# Fitting a minibinder to a DUF6318 family protein

The site on this target, a DUF6318 family protein from Promicromonosporaceae, posed a problem of mixed chemistry. Aromatic and aliphatic side chains, which tend to shed water, lay beside acidic ones, which are costly to strip of it. A partner had to cover the first kind while satisfying the second.

Target sequence: MPTPSETPEPTPTETGPAKPERPAAMDRDDAEGAAAAAEYFLELYPYVMATGDTVEWEAMSHAECGYCSGSLENANWLVETQSVFTGGATTTEVLHNYSRDEATGIYPVDLRSTQESILVVDEAGETVEQVDEDVLDVRVEVGRNAGIWVIVEVVPLSEVGA

Starting 76-residue minibinder: VRRLRRSDKKDIEILYNFFKTNPRGKKVFKEHEEEIKELYRLFKENKEDEEIAREIRRAFLRLFFKYVFRLGLRRR

In silico complex, binder last:
């Protein structure tokens, strides 16, 4: 009996990219943990867009995060319109990892995000959007709520203080 | 894959309503009003033409992904 149930889940015939693993560093309750959370959140983006699996994105999104809610709406619209998002693999580099802002409790993290090209096609395979590979420096504002890292906002670094 | 397929006509109504009522959509509607209204008018005048409906749906999708979607913080 046991062997047959080992039949693997015929699960998914690879309908999209693998879900990024939650890094162990996120268990830290310090600036290093905050930076890990920021990197993980940005690396989740193409997975969320390609699969529509928004659970982790929603769990890490602060209610006031406009970048977070806009991205979530985009992911939901990809599903709603049966559009197919591919590409966009994202890697990040920590440029600066700030101490927690004592007044707000927020950890600012500056990242360099490199995102591969993206293609969006409709159900018939016709292109409805294409974006070239790009590198963008961002400030990610990371908070901590009840032991959970949350993203309070993401903005281009060029817009910070300038 | 066994997904329910929504008709092109229904999608056009949904996307047009998004452009008219959703805060992100209204911004695009204001800037591209002539094009969006013309696409919708052509749809309404040709409701029985499946090929026209498909092309209009695609045109609305291109507007959405180009101007509303904006891939987070990336510059276009």
């Amino acid at each position: 009996m046991p062997t047959p149930s080992e039949t693997p889940e015929p699960t998914p015939t690879e309908t999209g990219p693998a879900k990024p693993e939650r890094p162990a560093a996120m268990d830290r309750d310090d600036a290093e943990g905050a930076a890990a959370a920021a990197e993980y959140f940005l690396e989740l983006y193409p997975y969320v867009m390609a699969t529509g699996d928004t659970v982790e994105w929603e769990a890490m999104s602060h209610a006031e995060c406009g970048y977070c809610s806009g991205s979530l709406e985009n992911a939901n619209w990809l599903v709603e319109t049966q559009s197919v998002f591919t590409g966009g693999a994202t890697t990040t580099e920590v440029l600066h990892n700030y101490s927690r802002d004592e007044a707000t409790g927020i950890y600012p993290v500056d990242l360099r995000s490199t995102q591969e090209s993206i293609l969006v096609v409709d159900e018939a395979g016709e292109t409805v959007e294409q974006v070239d590979e790009d590198v963008l420096d961002v400030r990610v504002e990371v908070g901590r709520n009840a032991g959970i890292w949350v993203i309070v906002e993401v903005v281009p670094l060029s817009e910070v203080g300038a | 894959v066994r997904r329910l397929r929504r008709s092109d006509k229904k999608d056009i109504e949904i996307l047009y309503n998004f452009f008219k009522t959703n805060p992100r959509g209204k911004k695009v509607f204001k800037e591209h009003e002539e094009e969006i209204k013309e696409l919708y008018r052509l749809f309404k005048e040709n409701k029985e033409d499946e090929e026209i409906a498909r092309e209009i749906r695609r045109a609305f999708l291109r507007l959405f992904f180009k101007y509303v979607f904006r891939l987070g913080l990336r510059r276009r």

Each effect reported here, like each structure, came from a computer prediction rather than a measurement.

In the starting model, the binder's first and third helices met at target Trp77. The third helix also covered nonpolar target residues such as Leu78, Val120 and Val128, while binder arginines paired with target Glu73, Glu80, Asp122 and Glu123. A script chose the substitutions, all in the binder. Each design was compared with the template, meaning the best design up to that point.

## Design 1

The first design carried F18H + R57K + R62Y + R75A. Binder Phe18 had rested on target Trp77, and Arg57 and Arg62 had hydrogen-bonded to the backbone of target Thr81 and Thr127, respectively. Arg62 also lay against target Val128, while Arg75 had no regular partner.

The combination was predicted to be very harmful, and the starting design remained the template. No reliable binding arrangement emerged. Weakening an aromatic contact while disturbing backbone hydrogen bonds may have been too much at once.

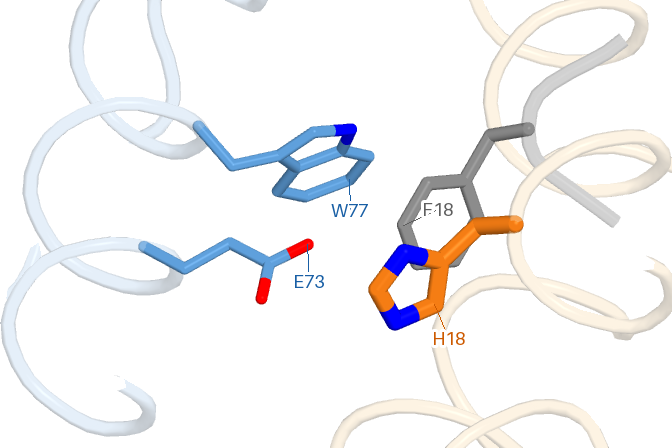
F18H near target Glu73 and Trp77, with the old side chain in gray, the new one in orange and target residues in blue. Each close-up shows one of several predicted models, with close polar atoms joined by dashes; some don't hold up in repeat predictions, and the text doesn't count them.

## Design 2

In R6K + F64Y, binder Arg6 had held target Glu80 by a salt bridge and a backbone hydrogen bond, and Phe64 had leaned on target Trp77.

Predicted affinity fell sharply, so neither substitution was kept. Tyr64 still met the tryptophan and gained a hydrogen bond to target Asn74, but Lys6 made no lasting contact. Binder Phe18, Phe65 and Phe69 each lost some packing. Lysine preserves charge but lacks arginine's broad hydrogen-bonding group, and the added hydroxyl may also have unsettled neighboring rings.

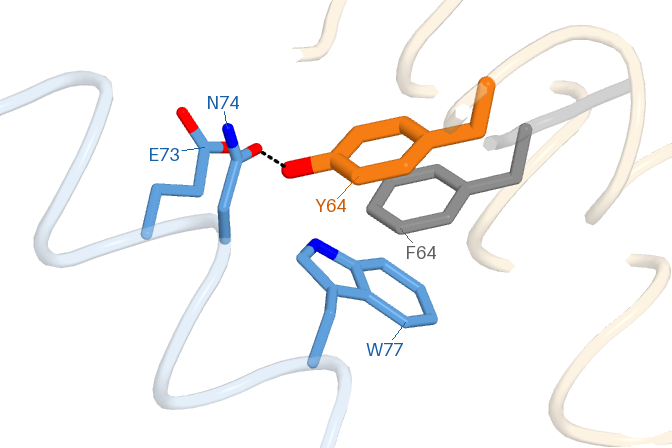
F64Y with target Glu73, Asn74 and Trp77.

## Design 3

Next came L4N + N22R + R62K + R74E. The backbone of binder Leu4 had hydrogen-bonded to target Gln82, Asn22 to target Glu73, and Arg62 to target Thr127. Binder Arg74 had only grazed target Val131 and Asp134.

This design was predicted to bind far worse and was set aside. The model could not place it with confidence. Losing the arginine at 62 or bringing a negative charge toward an acidic surface could have contributed.

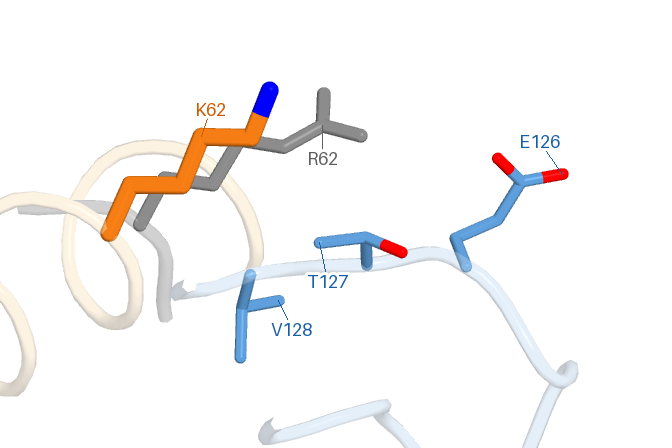
R62K beside target Glu126, Thr127 and Val128.

## Design 4

G72Q + L73Y altered the binder's C-terminal loop. Gly72 had made no consistent contact, and Leu73 had sat against target Tyr67 and Val154.

The pair was predicted to be helpful, and this design became the template. Gln72 hydrogen-bonded to target Tyr45 and Ser71 and lay against target Tyr45 and Tyr67. Binder Tyr73 also met target Tyr45, and binder Arg70 gained a hydrogen bond to the backbone of target Gln130. Larger side chains with polar ends probably suited this tyrosine-rich edge, although their separate contributions were unknown.

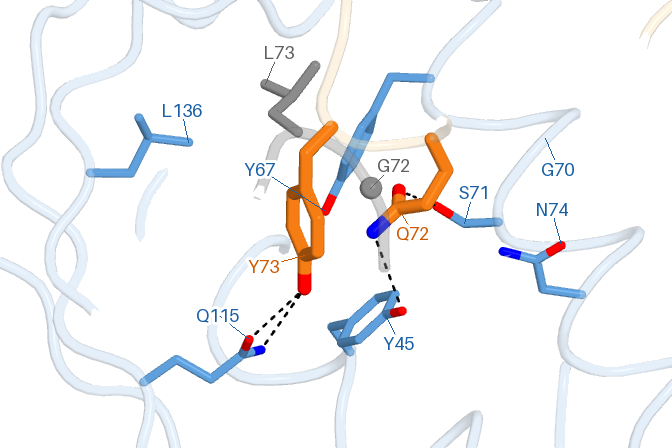
G72Q + L73Y among target Tyr45, Tyr67, Ser71 and Asn74.

## Design 5

The substitutions were R58H + L61I + Q72N + R76Y. Binder Arg58 had formed a salt bridge with target Asp122, Leu61 had covered target Thr81 and Val128, and Gln72 had bonded to target Tyr45 and Ser71. Arg76 had been largely free.

Computed binding went down steeply, leaving design 4 as the template. No dependable complex was found. Histidine is short and mostly neutral, isoleucine branches near the backbone, and asparagine has less reach than glutamine, so several contacts may have suffered together.

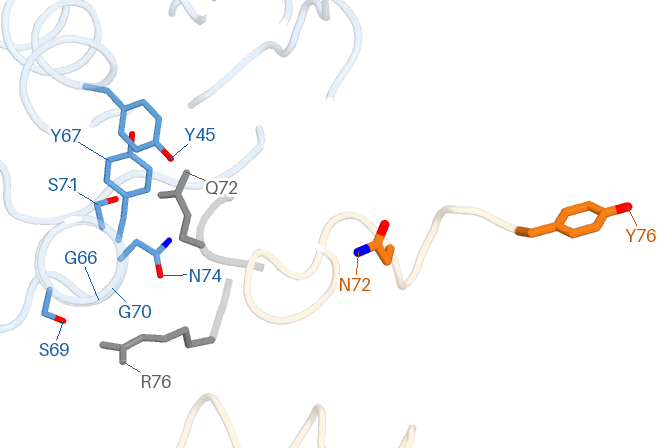
Q72N + R76Y laid onto the template's pose, with target Tyr45, Tyr67, Ser71 and Asn74.

## Design 6

R3W + F65Y changed binder Arg3, which had no fixed partner, and Phe65, which nestled among target Leu78, Ser83, Val120, Val128 and Glu129.

The result was a large predicted loss, and the template stood. The binder's position became uncertain. A hydroxyl pushed into mostly nonpolar surroundings needs both room and a partner and may have found neither, though the new tryptophan could not be ruled out.

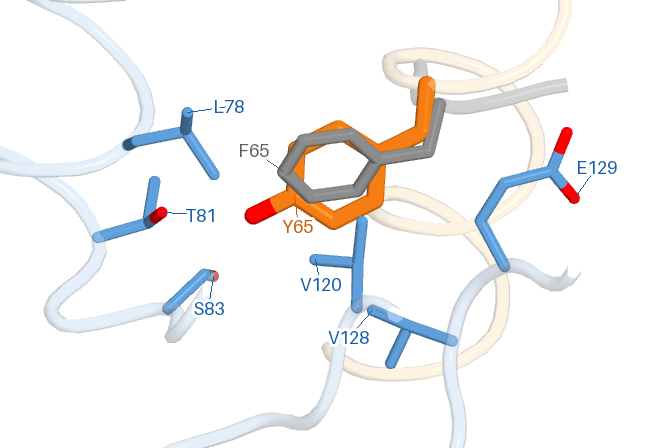
F65Y laid onto the template's pose, near target Leu78, Ser83, Val120 and Val128.

## Design 7

F64L + K66H lay in the binder's third helix. Phe64 had contacted target Trp77, whereas Lys66 had just brushed target Glu129.

Predicted affinity rose, and both substitutions passed into the template. Leu64 kept the tryptophan contact, and His66 stayed peripheral. Binder Phe65 now reached target Trp77, Val68 met target Asn74, and Phe69 met target Val120. Hydrogen bonds from binder Asn22, Gln72 and the Phe69 backbone disappeared. The smaller leucine may have let the helix settle more closely, with better packing outweighing those bonds.

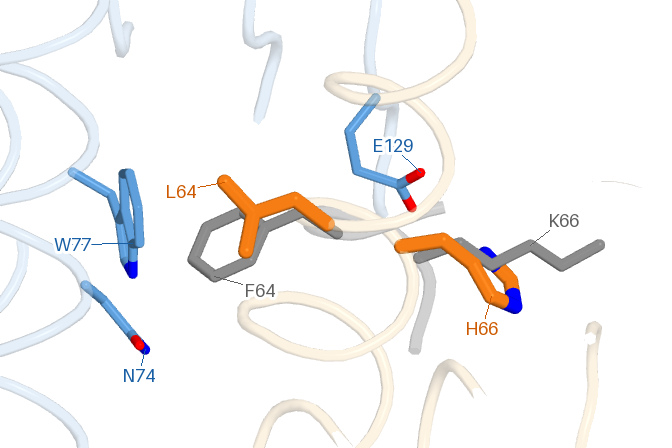
F64L + K66H with target Asn74, Trp77 and Glu129.

## Design 8

This design combined R6K + L61A + R70N + R74K. Binder Arg6 and Arg70 had formed salt bridges with target Glu80 and Glu129, respectively, and Leu61 had covered target Thr81 and Val128. Arg74 had no stable contact.

It was predicted to bind much worse, and design 7 remained the template. No convincing arrangement was obtained. Alanine probably left a gap, while asparagine could not replace the charge at 70.

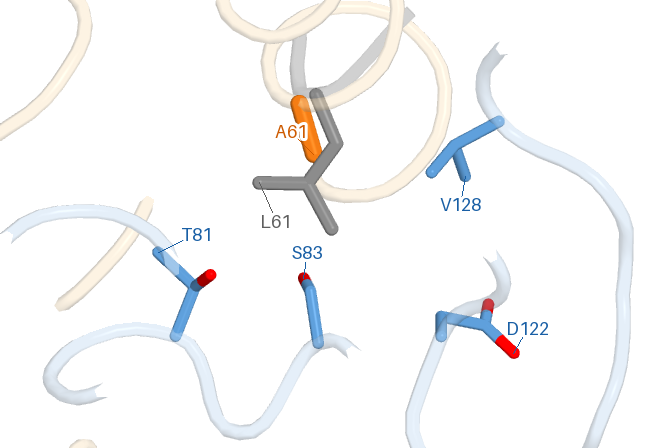
L61A laid onto the template's pose, near target Thr81, Ser83, Asp122 and Val128.

## Design 9

In F65L + V68L, binder Phe65 had spanned target Trp77, Leu78, Ser83, Val120, Val128 and Glu129. Binder Val68 had touched target Asn74 and bonded to it through the backbone.

Computed binding went down, and the pair was dropped. Leu65 retained target Leu78, Val128 and Glu129 but no longer reached the others. Leu68 added contact with target Trp77, without the backbone bond. The likeliest explanation was that leucine could not fill the space occupied by a broad, flat ring.

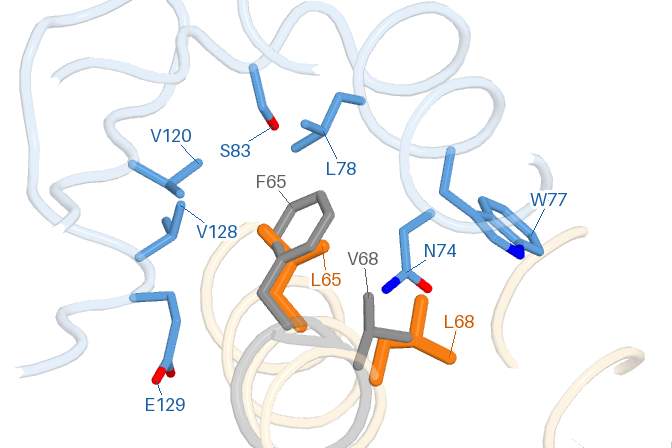
F65L + V68L among target Asn74, Trp77, Leu78, Val120 and Val128.

## Design 10

R2Q + R58M replaced binder Arg2, which had no regular contact, and Arg58, which paired with target Asp122 and lay along target Glu126.

The substitutions were predicted to be harmful and were not retained. Gln2 remained unengaged. Met58 touched target Asp122 and Val128 but could form no salt bridge. Binder Arg57 also lost a salt bridge to target Glu123, and binder Phe65 lost target Val120. This acidic loop seemed to prefer a positive charge to a neutral chain of similar reach.

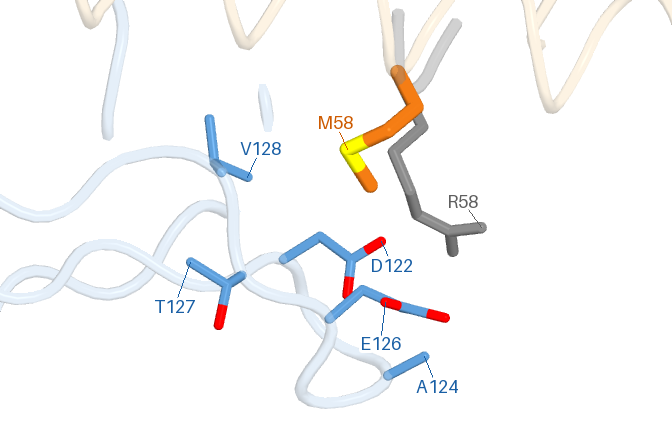
R58M beside target Asp122, Glu126 and Val128.

## Design 11

Before R62F + Y73H, binder Arg62 had bonded to the backbone of target Thr127 and rested on target Val128. Binder Tyr73 by then lay against target Tyr67 and Leu136.

Predicted affinity fell a long way, and the template was unchanged. Both new side chains only skimmed the target, although binder His66 gained contact with target Glu129. Phenylalanine cannot donate arginine's hydrogen bond, and histidine offers less nonpolar surface than tyrosine, so either could have mattered.

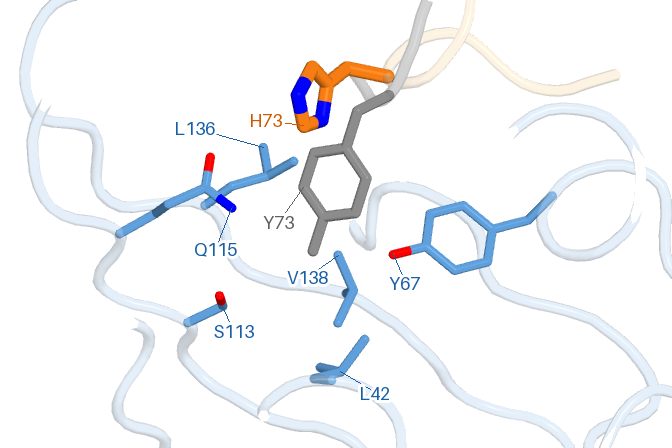
Y73H near target Tyr67, Gln115, Leu136 and Val138.

## Design 12

The next set was R3Y + R5W + L15E + R24M. Binder Arg3 and Arg5 had approached target Gln82, the former only lightly. Arg5 and Arg24 had paired with target Glu123 and Glu73, respectively, and Leu15 had rested on target Trp77.

A large predicted loss followed, and the set was discarded. The model settled on no trustworthy complex. Removing salt bridges and placing a carboxylate against the tryptophan were both plausible causes.

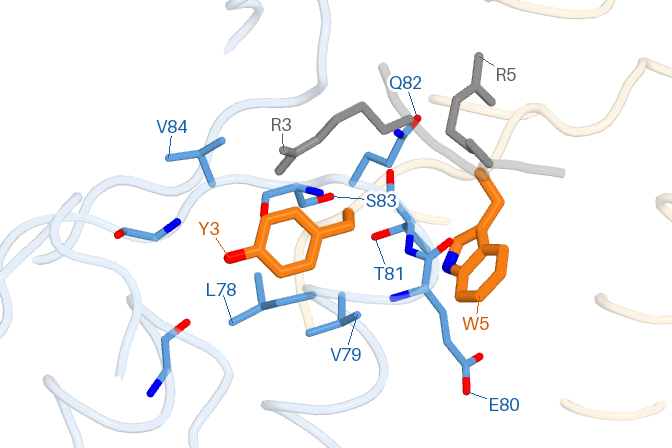
R3Y + R5W laid onto the template's pose, near target Glu80, Thr81 and Gln82.

## Design 13

R3N + L15M + Q72G + R76L altered binder Leu15, a partner of target Trp77. Binder Arg3, Gln72 and Arg76 had only marginal contact with target Gln82, Asn74 and Glu159, respectively.

The design was predicted to bind worse and did not replace the template. Met15 still met the tryptophan, but the other new residues held no contacts and the binder shifted. Binder Tyr73 lost target Leu136, and binder Arg57 lost target Glu123. Glycine may have loosened the loop, though the contacts gave no clear cause.

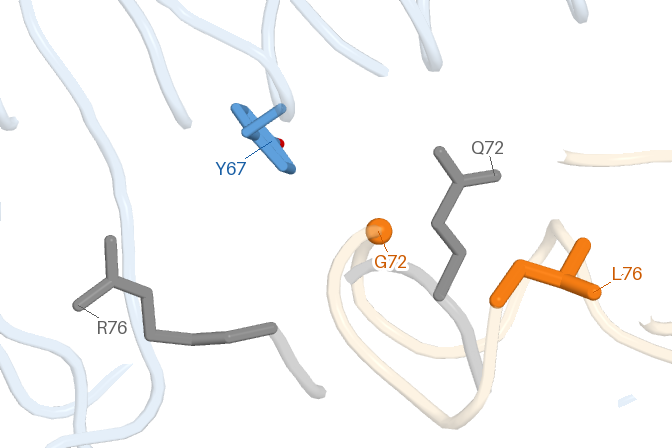
Q72G + R76L near target Tyr67, with the template laid onto the new pose.

## Design 14

L64V + H66K revisited binder Leu64, which lay on target Trp77, and His66, at the fringe of target Glu129.

Computed binding went down markedly, and design 7 stayed in place. Val64 no longer held the tryptophan, while Lys66 remained peripheral. Binder Phe69 traded target Leu78 for Val131, Gln72 regained its bond to target Ser71, and Arg57 lost target Glu123. Earlier templates had accommodated Lys66, so suspicion fell on valine, which was probably too short.

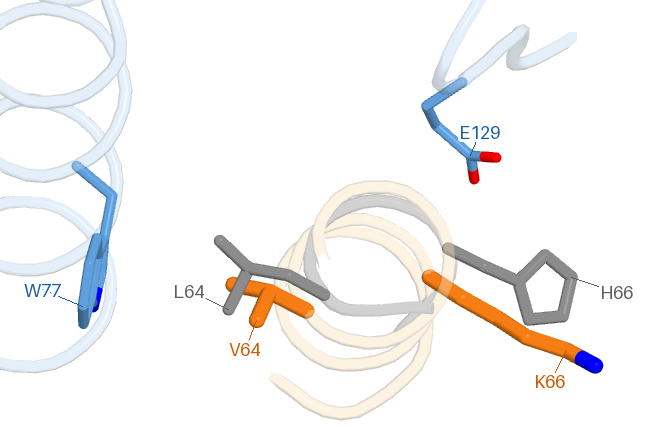
L64V + H66K with target Trp77 and Glu129.

## Design 15

In R5L + F65H + Q72Y + R76Y, binder Arg5 had paired with target Glu123, and Phe65 had filled the patch around target Leu78 and Val120. Binder Gln72 and Arg76 had scarcely engaged the target.

The combination was predicted to be strongly harmful and was rejected. Its placement was unreliable. A smaller, polar ring at 65 probably suited the patch poorly, and the salt bridge from position 5 was no longer possible.

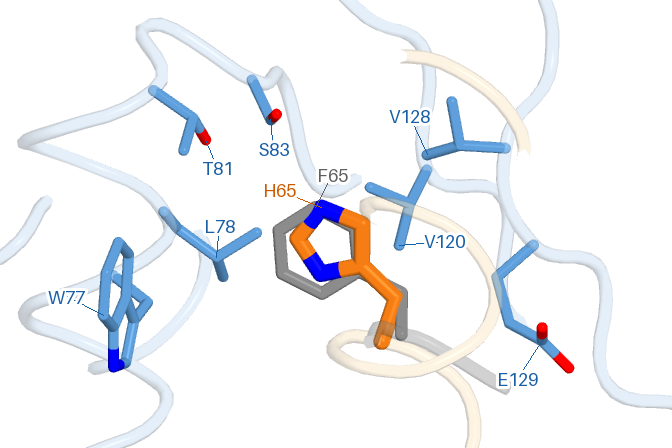
F65H among target Trp77, Leu78, Val120 and Val128.

## Design 16

R24E + L61V changed binder Arg24, the salt-bridge partner of target Glu73, and Leu61, which covered target Thr81 and Val128.

This design was predicted to bind far worse, so the template was retained. Val61 kept both neighbors, whereas Glu24 made only glancing contact with target Glu73. Binder Arg57 again lost target Glu123. Turning attraction into repulsion was the more evident explanation, although valine may also have fitted less snugly.

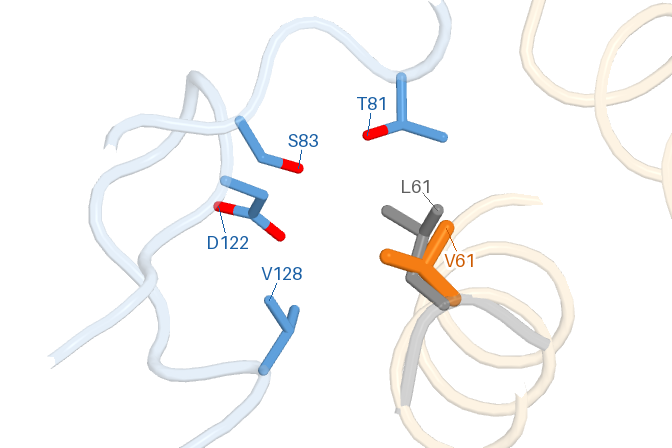
L61V near target Thr81, Ser83, Asp122 and Val128.

## Design 17

L64A + R74K replaced binder Leu64, on target Trp77, and binder Arg74, which lacked a consistent partner.

Predicted affinity fell heavily, and neither substitution was carried forward. No well-defined complex resulted. Because the change at 74 was conservative and outside the steady contacts, alanine's short reach was the likelier cause, in line with valine in design 14.

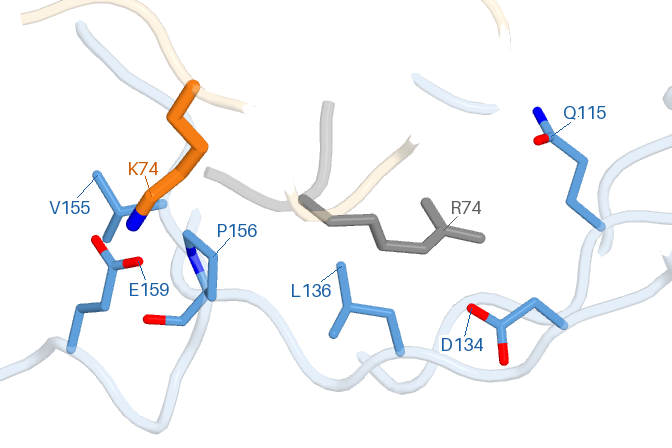
R74K laid onto the template's pose, near target Asp134, Leu136 and Glu159.

## Design 18

F69K + R74E changed binder Phe69, which had contacted target Met49, Asn74, Leu78, Phe85 and Val120, together with the unengaged binder Arg74.

The predicted loss was severe, and design 7 remained the template. The model gave no credible placement. Lysine probably put a charge where it could be neither hydrated nor paired, and the new glutamate may have been repelled by nearby target acids.

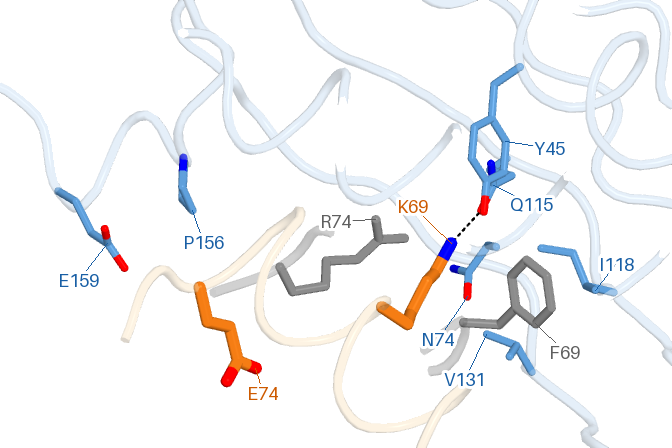
F69K + R74E with target Tyr45, Asn74, Val131 and Glu159.

## Design 19

The substitutions were R3H + R5K + N22H + V68L. Binder Arg3 had grazed target Gln82, while Arg5 had rested on it and paired with target Glu123. Binder Asn22 had brushed target Glu73, and Val68 had contacted target Asn74.

The outcome was a predicted gain, and this design became the template. His3 stayed marginal, Lys5 preserved the salt bridge, and His22 hydrogen-bonded to target Glu73. Leu68 kept the backbone bond to target Asn74 and extended to target Trp77. The added contacts may have explained the gain, though no substitution was isolated. Leu68's presence here also pointed to F65L as the cost in design 9.

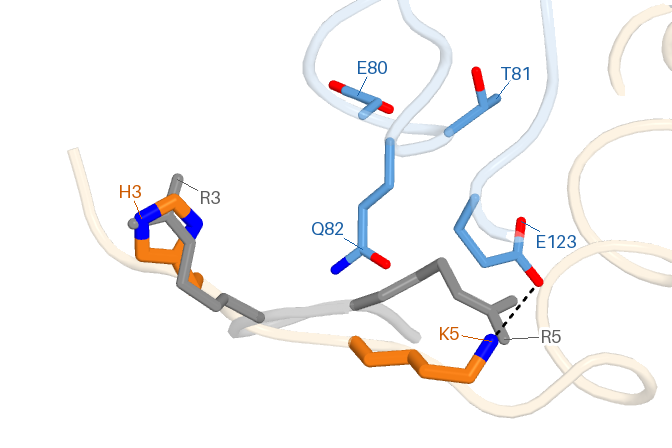
R3H + R5K near target Glu80, Gln82 and Glu123.

## The resulting binder

Design 19 was the best overall. It was predicted to bind far better than the starting design, with a confidently modelled interface, and carried R3H + R5K + N22H + F64L + K66H + V68L + G72Q + L73Y.

Final sequence: VRHLKRSDKKDIEILYNFFKTHPRGKKVFKEHEEEIKELYRLFKENKEDEEIAREIRRAFLRLLFHYLFRLQYRRR

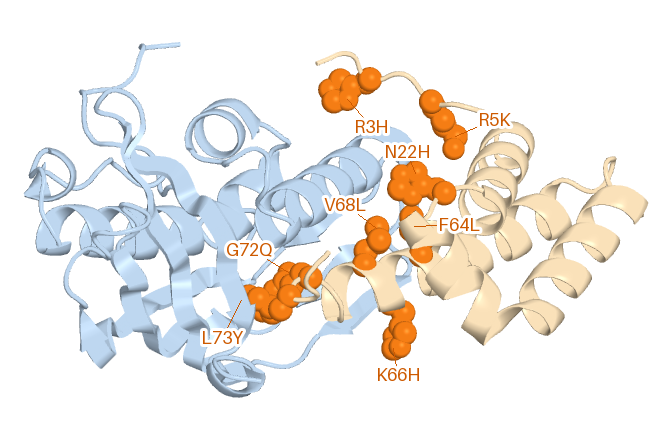
The whole final complex, with the target in pale blue, the binder in pale orange and side chains that differ from the start as orange spheres.

## What the target favored

Because substitutions always came in groups, preferences at single positions remained inferences. The predictions favored a nonpolar collar around target Trp77, built from binder Ile14, Leu15, Phe18, Leu64, Phe65 and Leu68. Leucine suited position 64, whereas designs with valine, alanine or tyrosine there fared poorly. Binder Leu61, Phe65 and Phe69 covered the adjoining patch, including target Leu78, Phe85, Val120 and Val128, and every design that replaced one of them was predicted to bind worse.

Around this core, the predictions favored positive side chains facing acids: binder Arg6 at target Glu80, Arg24 at Glu73, Arg58 at Asp122, Arg70 at Glu129, and lysine or arginine at position 5 facing Glu123. Binder Arg57 and Arg62 supplied hydrogen bonds to the target backbone, and His22 supplied one to target Glu73. In the C-terminal loop, binder Gln72 and Tyr73 suited the edge formed by target Tyr45, Tyr67 and Leu136.

The changes to avoid, by these predictions, were shortening the core side chains, putting polar or charged groups among them, and neutralizing or reversing the charges that faced the target's acids.